User: The target is the SMI1/KNR4 family protein from Gemmata obscuriglobus.

Target sequence: MAVQVSCPFGHRRAQGVQSLEEVETWLGRPLPEPYRSFLAGTAVSFLAANGRTLVYGRTAVMERNDTHESRAYCPGHLMIGDNSGGVALVLSLADGQVHSVGMGAMTPDCFEPVAQSFAAWQAAGFLCAE

Starting antibody Fv: VH: EVQLQESGAELMKPGASVKISCKATGYTYTDIFLEWIKQRPGHSLEWIGEIYLLLSYGYYNEKVKGKVTFTADASSNTAYMQLSSLTSEDSAVYYCARPLRKNSYWGQGTTLTVSS VL: DIELTQSPATLSVTPGDSVSLSCRASQSIANRVHWYQQKSHESPRLLIKYVSESLSGIPSRFSGSGSGTDFTLSINSVETEDFGVYFCQQGFQFSPTFGGGTKLDIK

Co-folded model of the target and the binder:
Amino acid sequence: MAVQVSCPFGHRRAQGVQSLEEVETWLGRPLPEPYRSFLAGTAVSFLAANGRTLVYGRTAVMERNDTHESRAYCPGHLMIGDNSGGVALVLSLADGQVHSVGMGAMTPDCFEPVAQSFAAWQAAGFLCAE
Amino acid sequence: EVQLQESGAELMKPGASVKISCKATGYTYTDIFLEWIKQRPGHSLEWIGEIYLLLSYGYYNEKVKGKVTFTADASSNTAYMQLSSLTSEDSAVYYCARPLRKNSYWGQGTTLTVSS
Amino acid sequence: DIELTQSPATLSVTPGDSVSLSCRASQSIANRVHWYQQKSHESPRLLIKYVSESLSGIPSRFSGSGSGTDFTLSINSVETEDFGVYFCQQGFQFSPTFGGGTKLDIK
């Protein structure tokens, strides 16, 4: 069980938290491991220990990707976090690599490598693009 | 039903600071993002930025860094926008909103007037 | 920044007329164009997102079209409730920008 930040609505907020099945239905395919298991344990977004990366929970991952239309501009990739300064972290659904991309010019042509896998990105403390 | 209630109109002098609030009600989930939009008469609408309320995590238009600070009180679901070093160019209506949802949600606007 | 130029600045029409409002971007913005209506003393209201996706409850007389740099909001038969200002917005950049608006006015 994760220790949660106090919710302003108390226990009612858990009713609005999206299930993993809802994320996969929204995505139209299964999430790759180990990201799927990570999301299974991550209901709400959190700020990484580096103080810069917002790592998306289940609800935010759908909202952020829909808001930025990342699935249309970066097919086969999913926004999984951002640095609040216009840089997104995207996960390749095919090979699990993590890249960064400017949120104003989202296209695979502008990807910069960040980690070879979600597990490596997590182990490195959810690094932002440099 | 989601509702966004903003604080009342402000009359300020140049050089002062002001804090505008936006209280969100009717949300059924914890991941709340709210946007701030400026509307000056005779000028384009301007996106100021966005805040993730739970963590006070702000997304800023580059043009307003140093001018604007976002904060939030997650226990009351209230977002705040502070504007510093006010000038007449800050006179505008300021909206909090979620404009790209299936039912776009807008506050009623806060009119800020900055005059000598 | 991507600039959006709306024309005309004001469009005076009689109810029943069909009109087209232009939004031109300084560079290609794909389909990331949204249209808002703002009536006097009201907050803006989203009408159409992603060029042509009407929101629920928006009258069918409103439609959007375009691609790349040139976008159009069409009102098939203007009704008295349609008078107000219409804004286009690009969502292609991190910091979205708005056009200057077209005021739809009664002739």

Model: All structures and binding effects here are computational predictions, not experimental measurements.

User: Evaluate L:Y50D: better binder, worse binder, or equivalent?

Model: A better binder, by prediction. H: and L: mark the antibody's heavy and light chains, each numbered sequentially; unprefixed residues are the target's. In CDR-L2, L:Tyr50 rests against Glu69, whereas L:Asp50 hydrogen-bonds to Tyr73. The pose shifts, adding hydrogen bonds from H:Asp31 to Thr59 and H:Tyr52 to Ser45, while L:Asn31 loses its bond to Tyr73. The gains may outweigh placing a negative charge near Glu69. This variant becomes the working design.

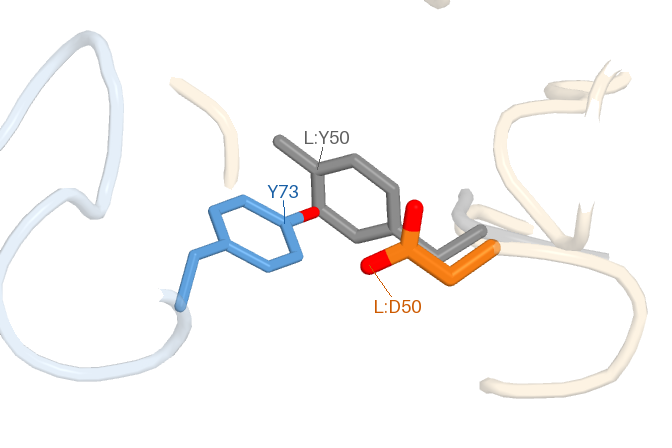
L:Y50D near Tyr73, with the old binder overlaid on the new pose, the old side chain gray, the new one orange and the target blue. These views use one predicted model apiece and draw its polar contacts as dashes; only those that persist from model to model count as bonds in the text.

User: Is H:Y57R harmful or helpful?

Model: Helpful, the predictions suggest. Like the tyrosine, H:Arg57 in CDR-H2 lies against Leu47 and Ser84 and hydrogen-bonds to Ser84, but it gives up Leu54. Elsewhere, L:Phe94 trades Gly85 for Met103, and the bond from H:Asp31 to Thr59 disappears. Arginine's long stem and polar tip suit such a mixed surface, though the contacts don't clearly explain the gain. The replacement is kept.

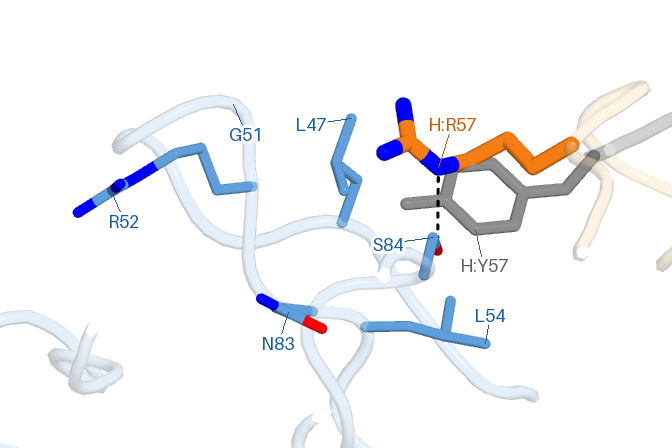
H:Y57R among Leu47, Leu54 and Ser84.

User: Is H:Y29T with L:Q93R likely to strengthen binding?

Model: No, the pair is predicted to weaken it. H:Thr29 in CDR-H1 keeps the tyrosine's contact with Thr59 and adds Gly16. In CDR-L3, L:Gln93 only grazes Gly104, while L:Arg93 hydrogen-bonds to that residue's backbone and to Tyr73. The pose moves, and H:Arg101 gains a salt bridge to Glu69. These added contacts don't account for the decline, and neither replacement is retained.

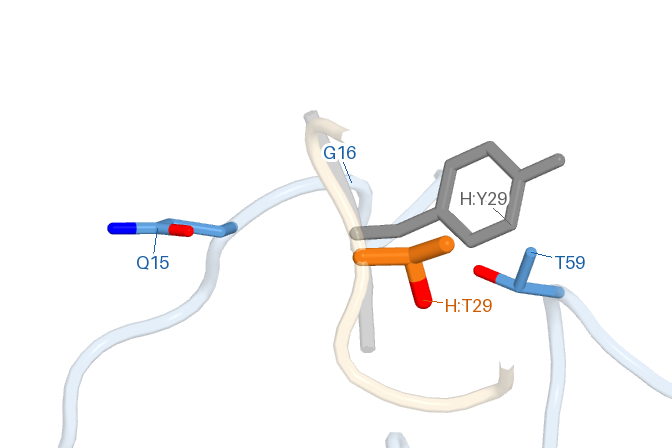
H:Y29T beside Gln15, Gly16 and Thr59.

User: Evaluate H:L54Y: better, worse, or equivalent?

Model: A much worse binder, as modelled. H:Leu54 in CDR-H2 brushes Val44 and Ser45, and the tyrosine settles against Val44. A large polar ring may fit this edge poorly, but the contacts show no clear cause. Leucine stays.

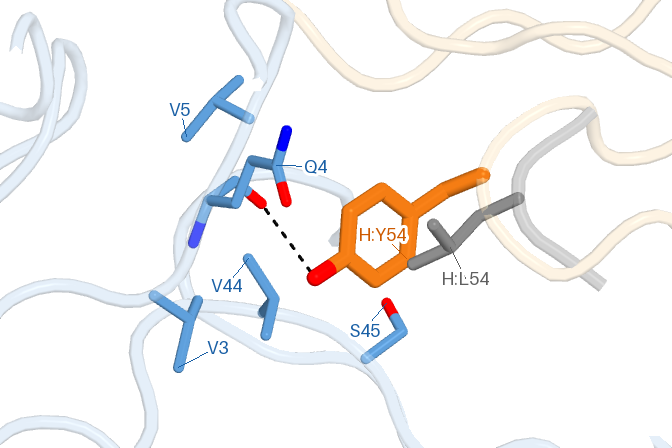
H:L54Y near Val44 and Ser45.

User: Is H:F33L harmful or helpful?

Model: Very harmful, by prediction. H:Phe33 in CDR-H1 lies against Glu63 and Arg64 on a target helix, and with leucine no reliable pose emerges. A flat ring probably covers those long side chains in a way the smaller, branched leucine cannot. The working design is unchanged.

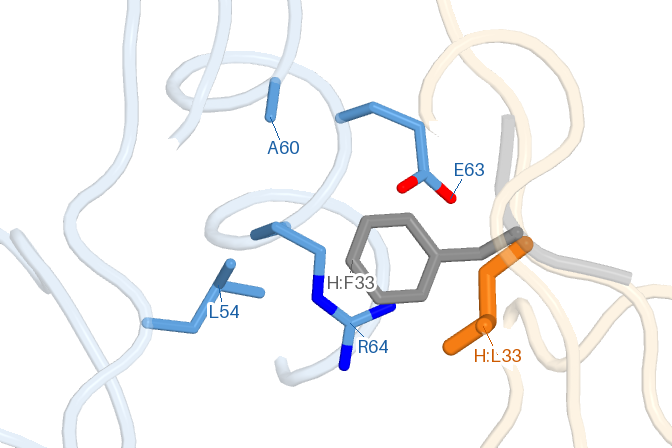
H:F33L with Leu54, Ala60, Glu63 and Arg64.

User: Are H:Y29F, H:L54N and H:Y59R together likely to strengthen binding?

Model: No, they are expected to weaken it greatly. In the working design, H:Tyr29 touches Thr59, H:Leu54 skims Val44 and Ser45, and H:Tyr59 sits against Asp82 and Ser84, hydrogen-bonding to Asp82. The variant has no dependable pose, so its contacts are uncertain and no single replacement can be blamed. All three are dropped.

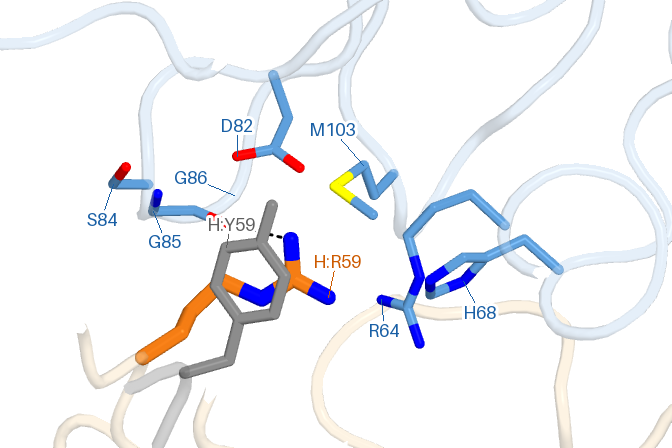
H:Y59R near Arg64, Asp82 and Ser84.

User: Evaluate L:G91Y: better, worse, or equivalent?

Model: A much worse binder, in the model. L:Gly91 in CDR-L3 has no lasting target contact. The tyrosine only just reaches His68 and Gly104, while H:Asp31 loses Ala60. In this setting, the ring seems to add bulk without fitting snugly. The variant is set aside.

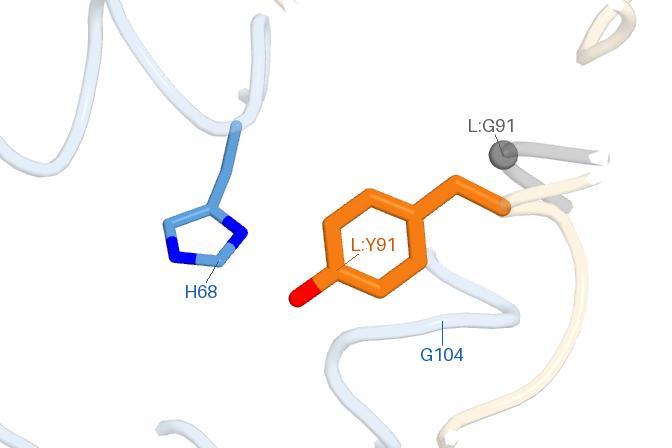
L:G91Y near His68 and Gly104, with the old binder overlaid on the new pose.

User: Is combining H:Y29H, H:F33W and L:G91Y harmful or helpful?

Model: Very helpful, according to the predictions. H:His29 preserves the contact with Thr59. H:Trp33 covers Glu63 and Arg64 as phenylalanine does, and extends to Ala60. L:Tyr91, unlike glycine, lies against Met103 and Gly104. L:Arg32 also gains a hydrogen bond to the Gly104 backbone, and L:Phe94 moves from Met103 to Gly85.

Since L:G91Y alone is unfavorable, its effect appears to depend on the other replacements. The broader tryptophan might seat the antibody so that L:Tyr91 fits, but its contribution isn't isolated. All three enter the working design.

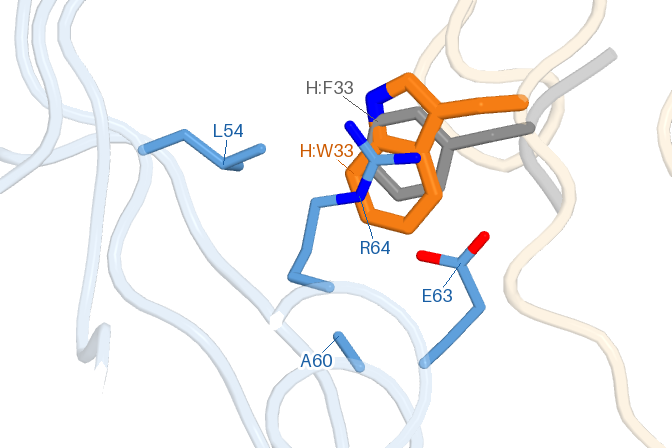
H:F33W with Leu54, Ala60, Glu63 and Arg64.

User: Is H:R101Y likely to strengthen binding?

Model: No, it probably weakens it greatly. H:Arg101 in CDR-H3 forms a salt bridge with Glu63 and a hydrogen bond with Thr67. Tyrosine merely leans on Glu63. The pose shifts, separating H:Trp33 from Glu63 and H:Tyr52 from its bond to Ser45. L:Arg32 gains a salt bridge to Glu69, but that apparently cannot replace the positive charge at Glu63. Arginine stays.

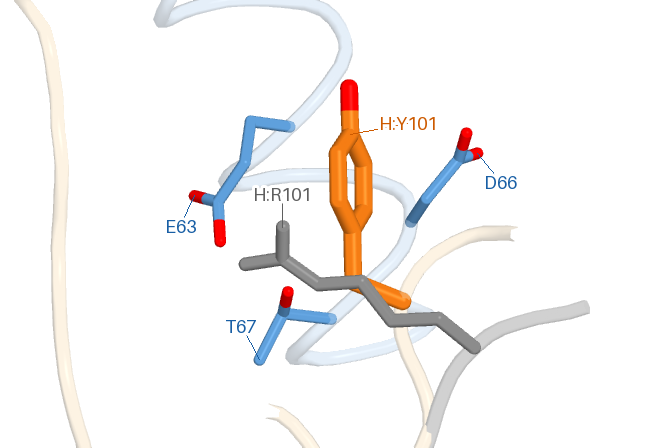
H:R101Y near Glu63, Asp66 and Thr67, with the old binder overlaid on the new pose.

User: Evaluate H:L54A, H:R101Y and L:D50Y together: better, worse, or equivalent?

Model: A much worse binder, as computed. H:Ala54 loses leucine's faint contact with Val44, and H:Tyr101 again lacks the bonds to Glu63 and Thr67. L:Tyr50 exchanges aspartate's hold on Tyr73 for contact with Glu69 and a hydrogen bond to the Thr67 backbone. H:R101Y is the likeliest cause, given its effect alone, so this says little about the other two. None is adopted.

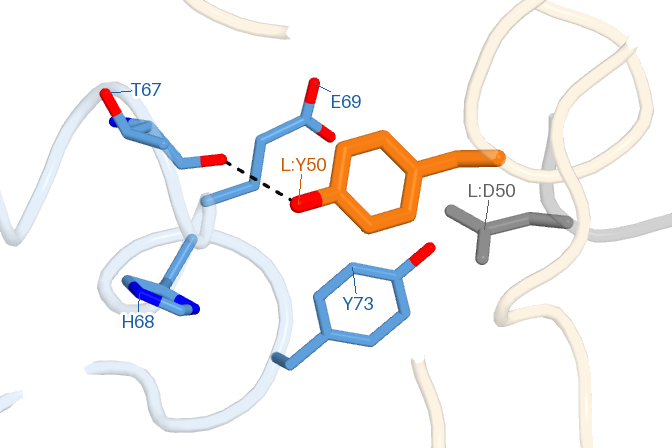
L:D50Y among Thr67, His68, Glu69 and Tyr73.

User: Is H:G26D with H:R57K harmful or helpful?

Model: Very harmful, the model suggests. Position H:26 in CDR-H1 has no stable target contact as either residue. H:Lys57 retains Ser84, but loses arginine's contact with Leu47 and its hydrogen bond, in the working design, to the Arg52 backbone. Lysine's single amino group may bridge fewer partners, though removing the flexible glycine could also disturb its loop. Both are dropped.

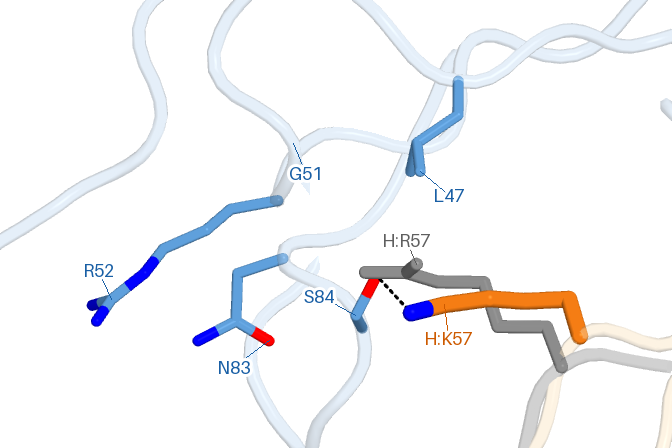
H:R57K near Leu47, Arg52 and Ser84.

User: Is H:W33E likely to strengthen binding?

Model: No, a large loss is predicted. H:Trp33 spans Ala60, Glu63 and Arg64, whereas glutamate yields no trustworthy pose. It could in principle pair with Arg64, but it removes the ring and puts a negative charge near Glu63. Together with the leucine result, this suggests a need for an aromatic side chain. Tryptophan stays.

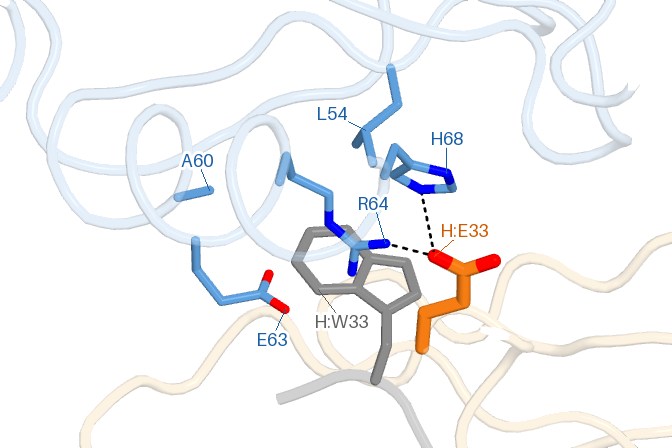
H:W33E with Ala60, Glu63, Arg64 and His68.

User: Evaluate L:A30L with L:D50Y: better, worse, or equivalent?

Model: A better binder, by prediction. L:Leu30 in CDR-L1 reaches Thr107, which alanine does not. L:Tyr50 loses aspartate's hydrogen bond to Tyr73 but still lies against it, touches Glu69 and bonds to the His68 backbone. L:Glu53 now hydrogen-bonds to Tyr73, while L:Arg32 leaves Tyr73 and bonds to the Met106 backbone.

Restoring the original tyrosine may suit the changed surroundings, or leucine may supply the gain; the two aren't separated. Both join the working design.

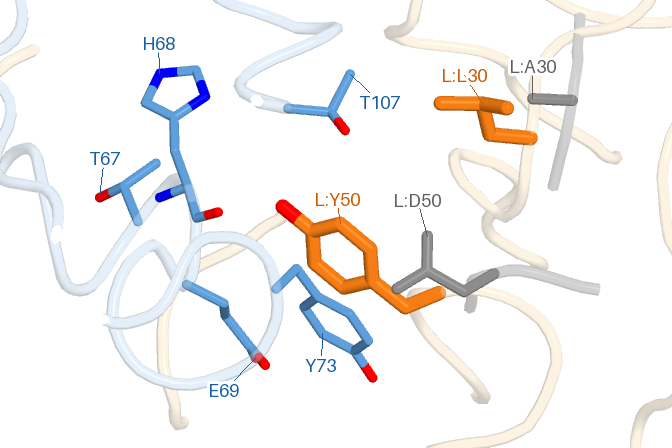
L:D50Y and L:A30L with Thr67, His68, Glu69, Tyr73 and Thr107.

User: Is H:H29F with H:R98V harmful or helpful?

Model: Very harmful, in the predictions. H:Phe29 loses histidine's contact with Thr59, and H:Val98 in CDR-H3 cannot make arginine's salt bridge to Glu63. The pose changes: H:Trp33 leaves Glu63, and H:Asp31 takes over Ser45 from H:Tyr52. The lost charge is a plausible cause, echoing H:R101Y, but H:H29F may contribute. Neither is kept.

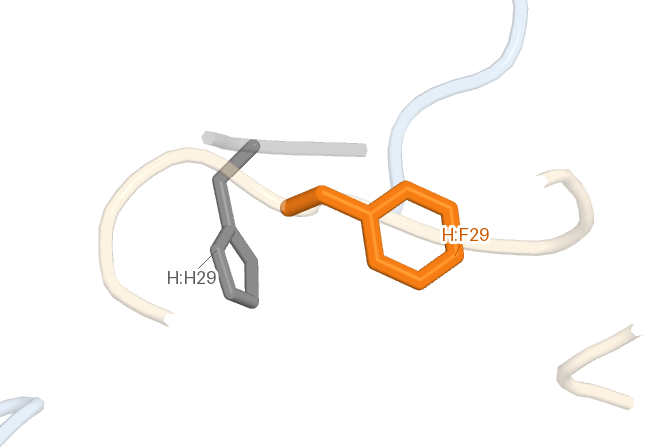
H:H29F, with the old binder overlaid on the new pose and no target residue close enough to draw.

User: Which design is best overall?

Model: The one carrying H:Y29H, H:F33W, H:Y57R, L:A30L and L:G91Y, with L:Tyr50 restored. It is predicted to bind far better than the starting antibody, with a confidently modelled interface.

Its sequence: VH: EVQLQESGAELMKPGASVKISCKATGYTHTDIWLEWIKQRPGHSLEWIGEIYLLLSRGYYNEKVKGKVTFTADASSNTAYMQLSSLTSEDSAVYYCARPLRKNSYWGQGTTLTVSS VL: DIELTQSPATLSVTPGDSVSLSCRASQSILNRVHWYQQKSHESPRLLIKYVSESLSGIPSRFSGSGSGTDFTLSINSVETEDFGVYFCQQYFQFSPTFGGGTKLDIK

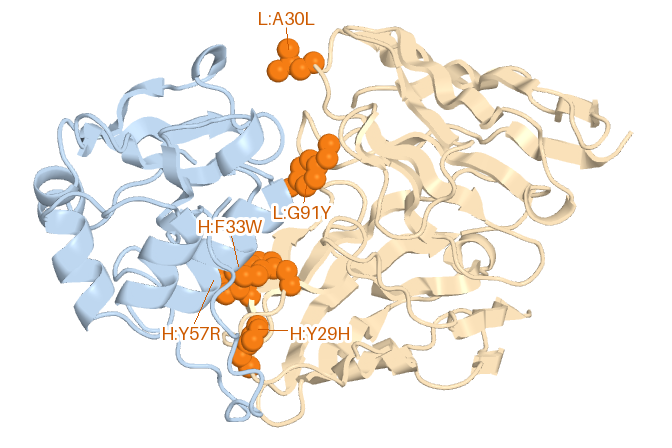
The final complex, with the target pale blue, the binder pale orange and side chains that differ from the start as orange spheres.

User: What does this target want from a binder?

Model: The predictions favor a firm hold on the helix bearing Glu63 and Arg64: a broad aromatic at H:33, arginines at H:98 and H:101 for Glu63, and H:Glu50 opposite Arg64. Beside this, they favor arginine over tyrosine at H:57 against Ser84, with H:Tyr52 and H:Tyr59 hydrogen-bonding to Ser45 and Asp82.

On the light chain, the best model lines the loop from Gly104 to Thr107 with L:Tyr91, L:Phe92 and L:Leu30, while L:Arg32 bonds to its backbone. Tyr73 accepts either aspartate or tyrosine at L:50, with the preference possibly depending on the surroundings.

The predictions argue against leucine or glutamate at H:33, tyrosine at H:54, and uncharged replacements for the arginines facing Glu63. Tyrosine at L:91 is favored only in combination, here with H:His29 and H:Trp33.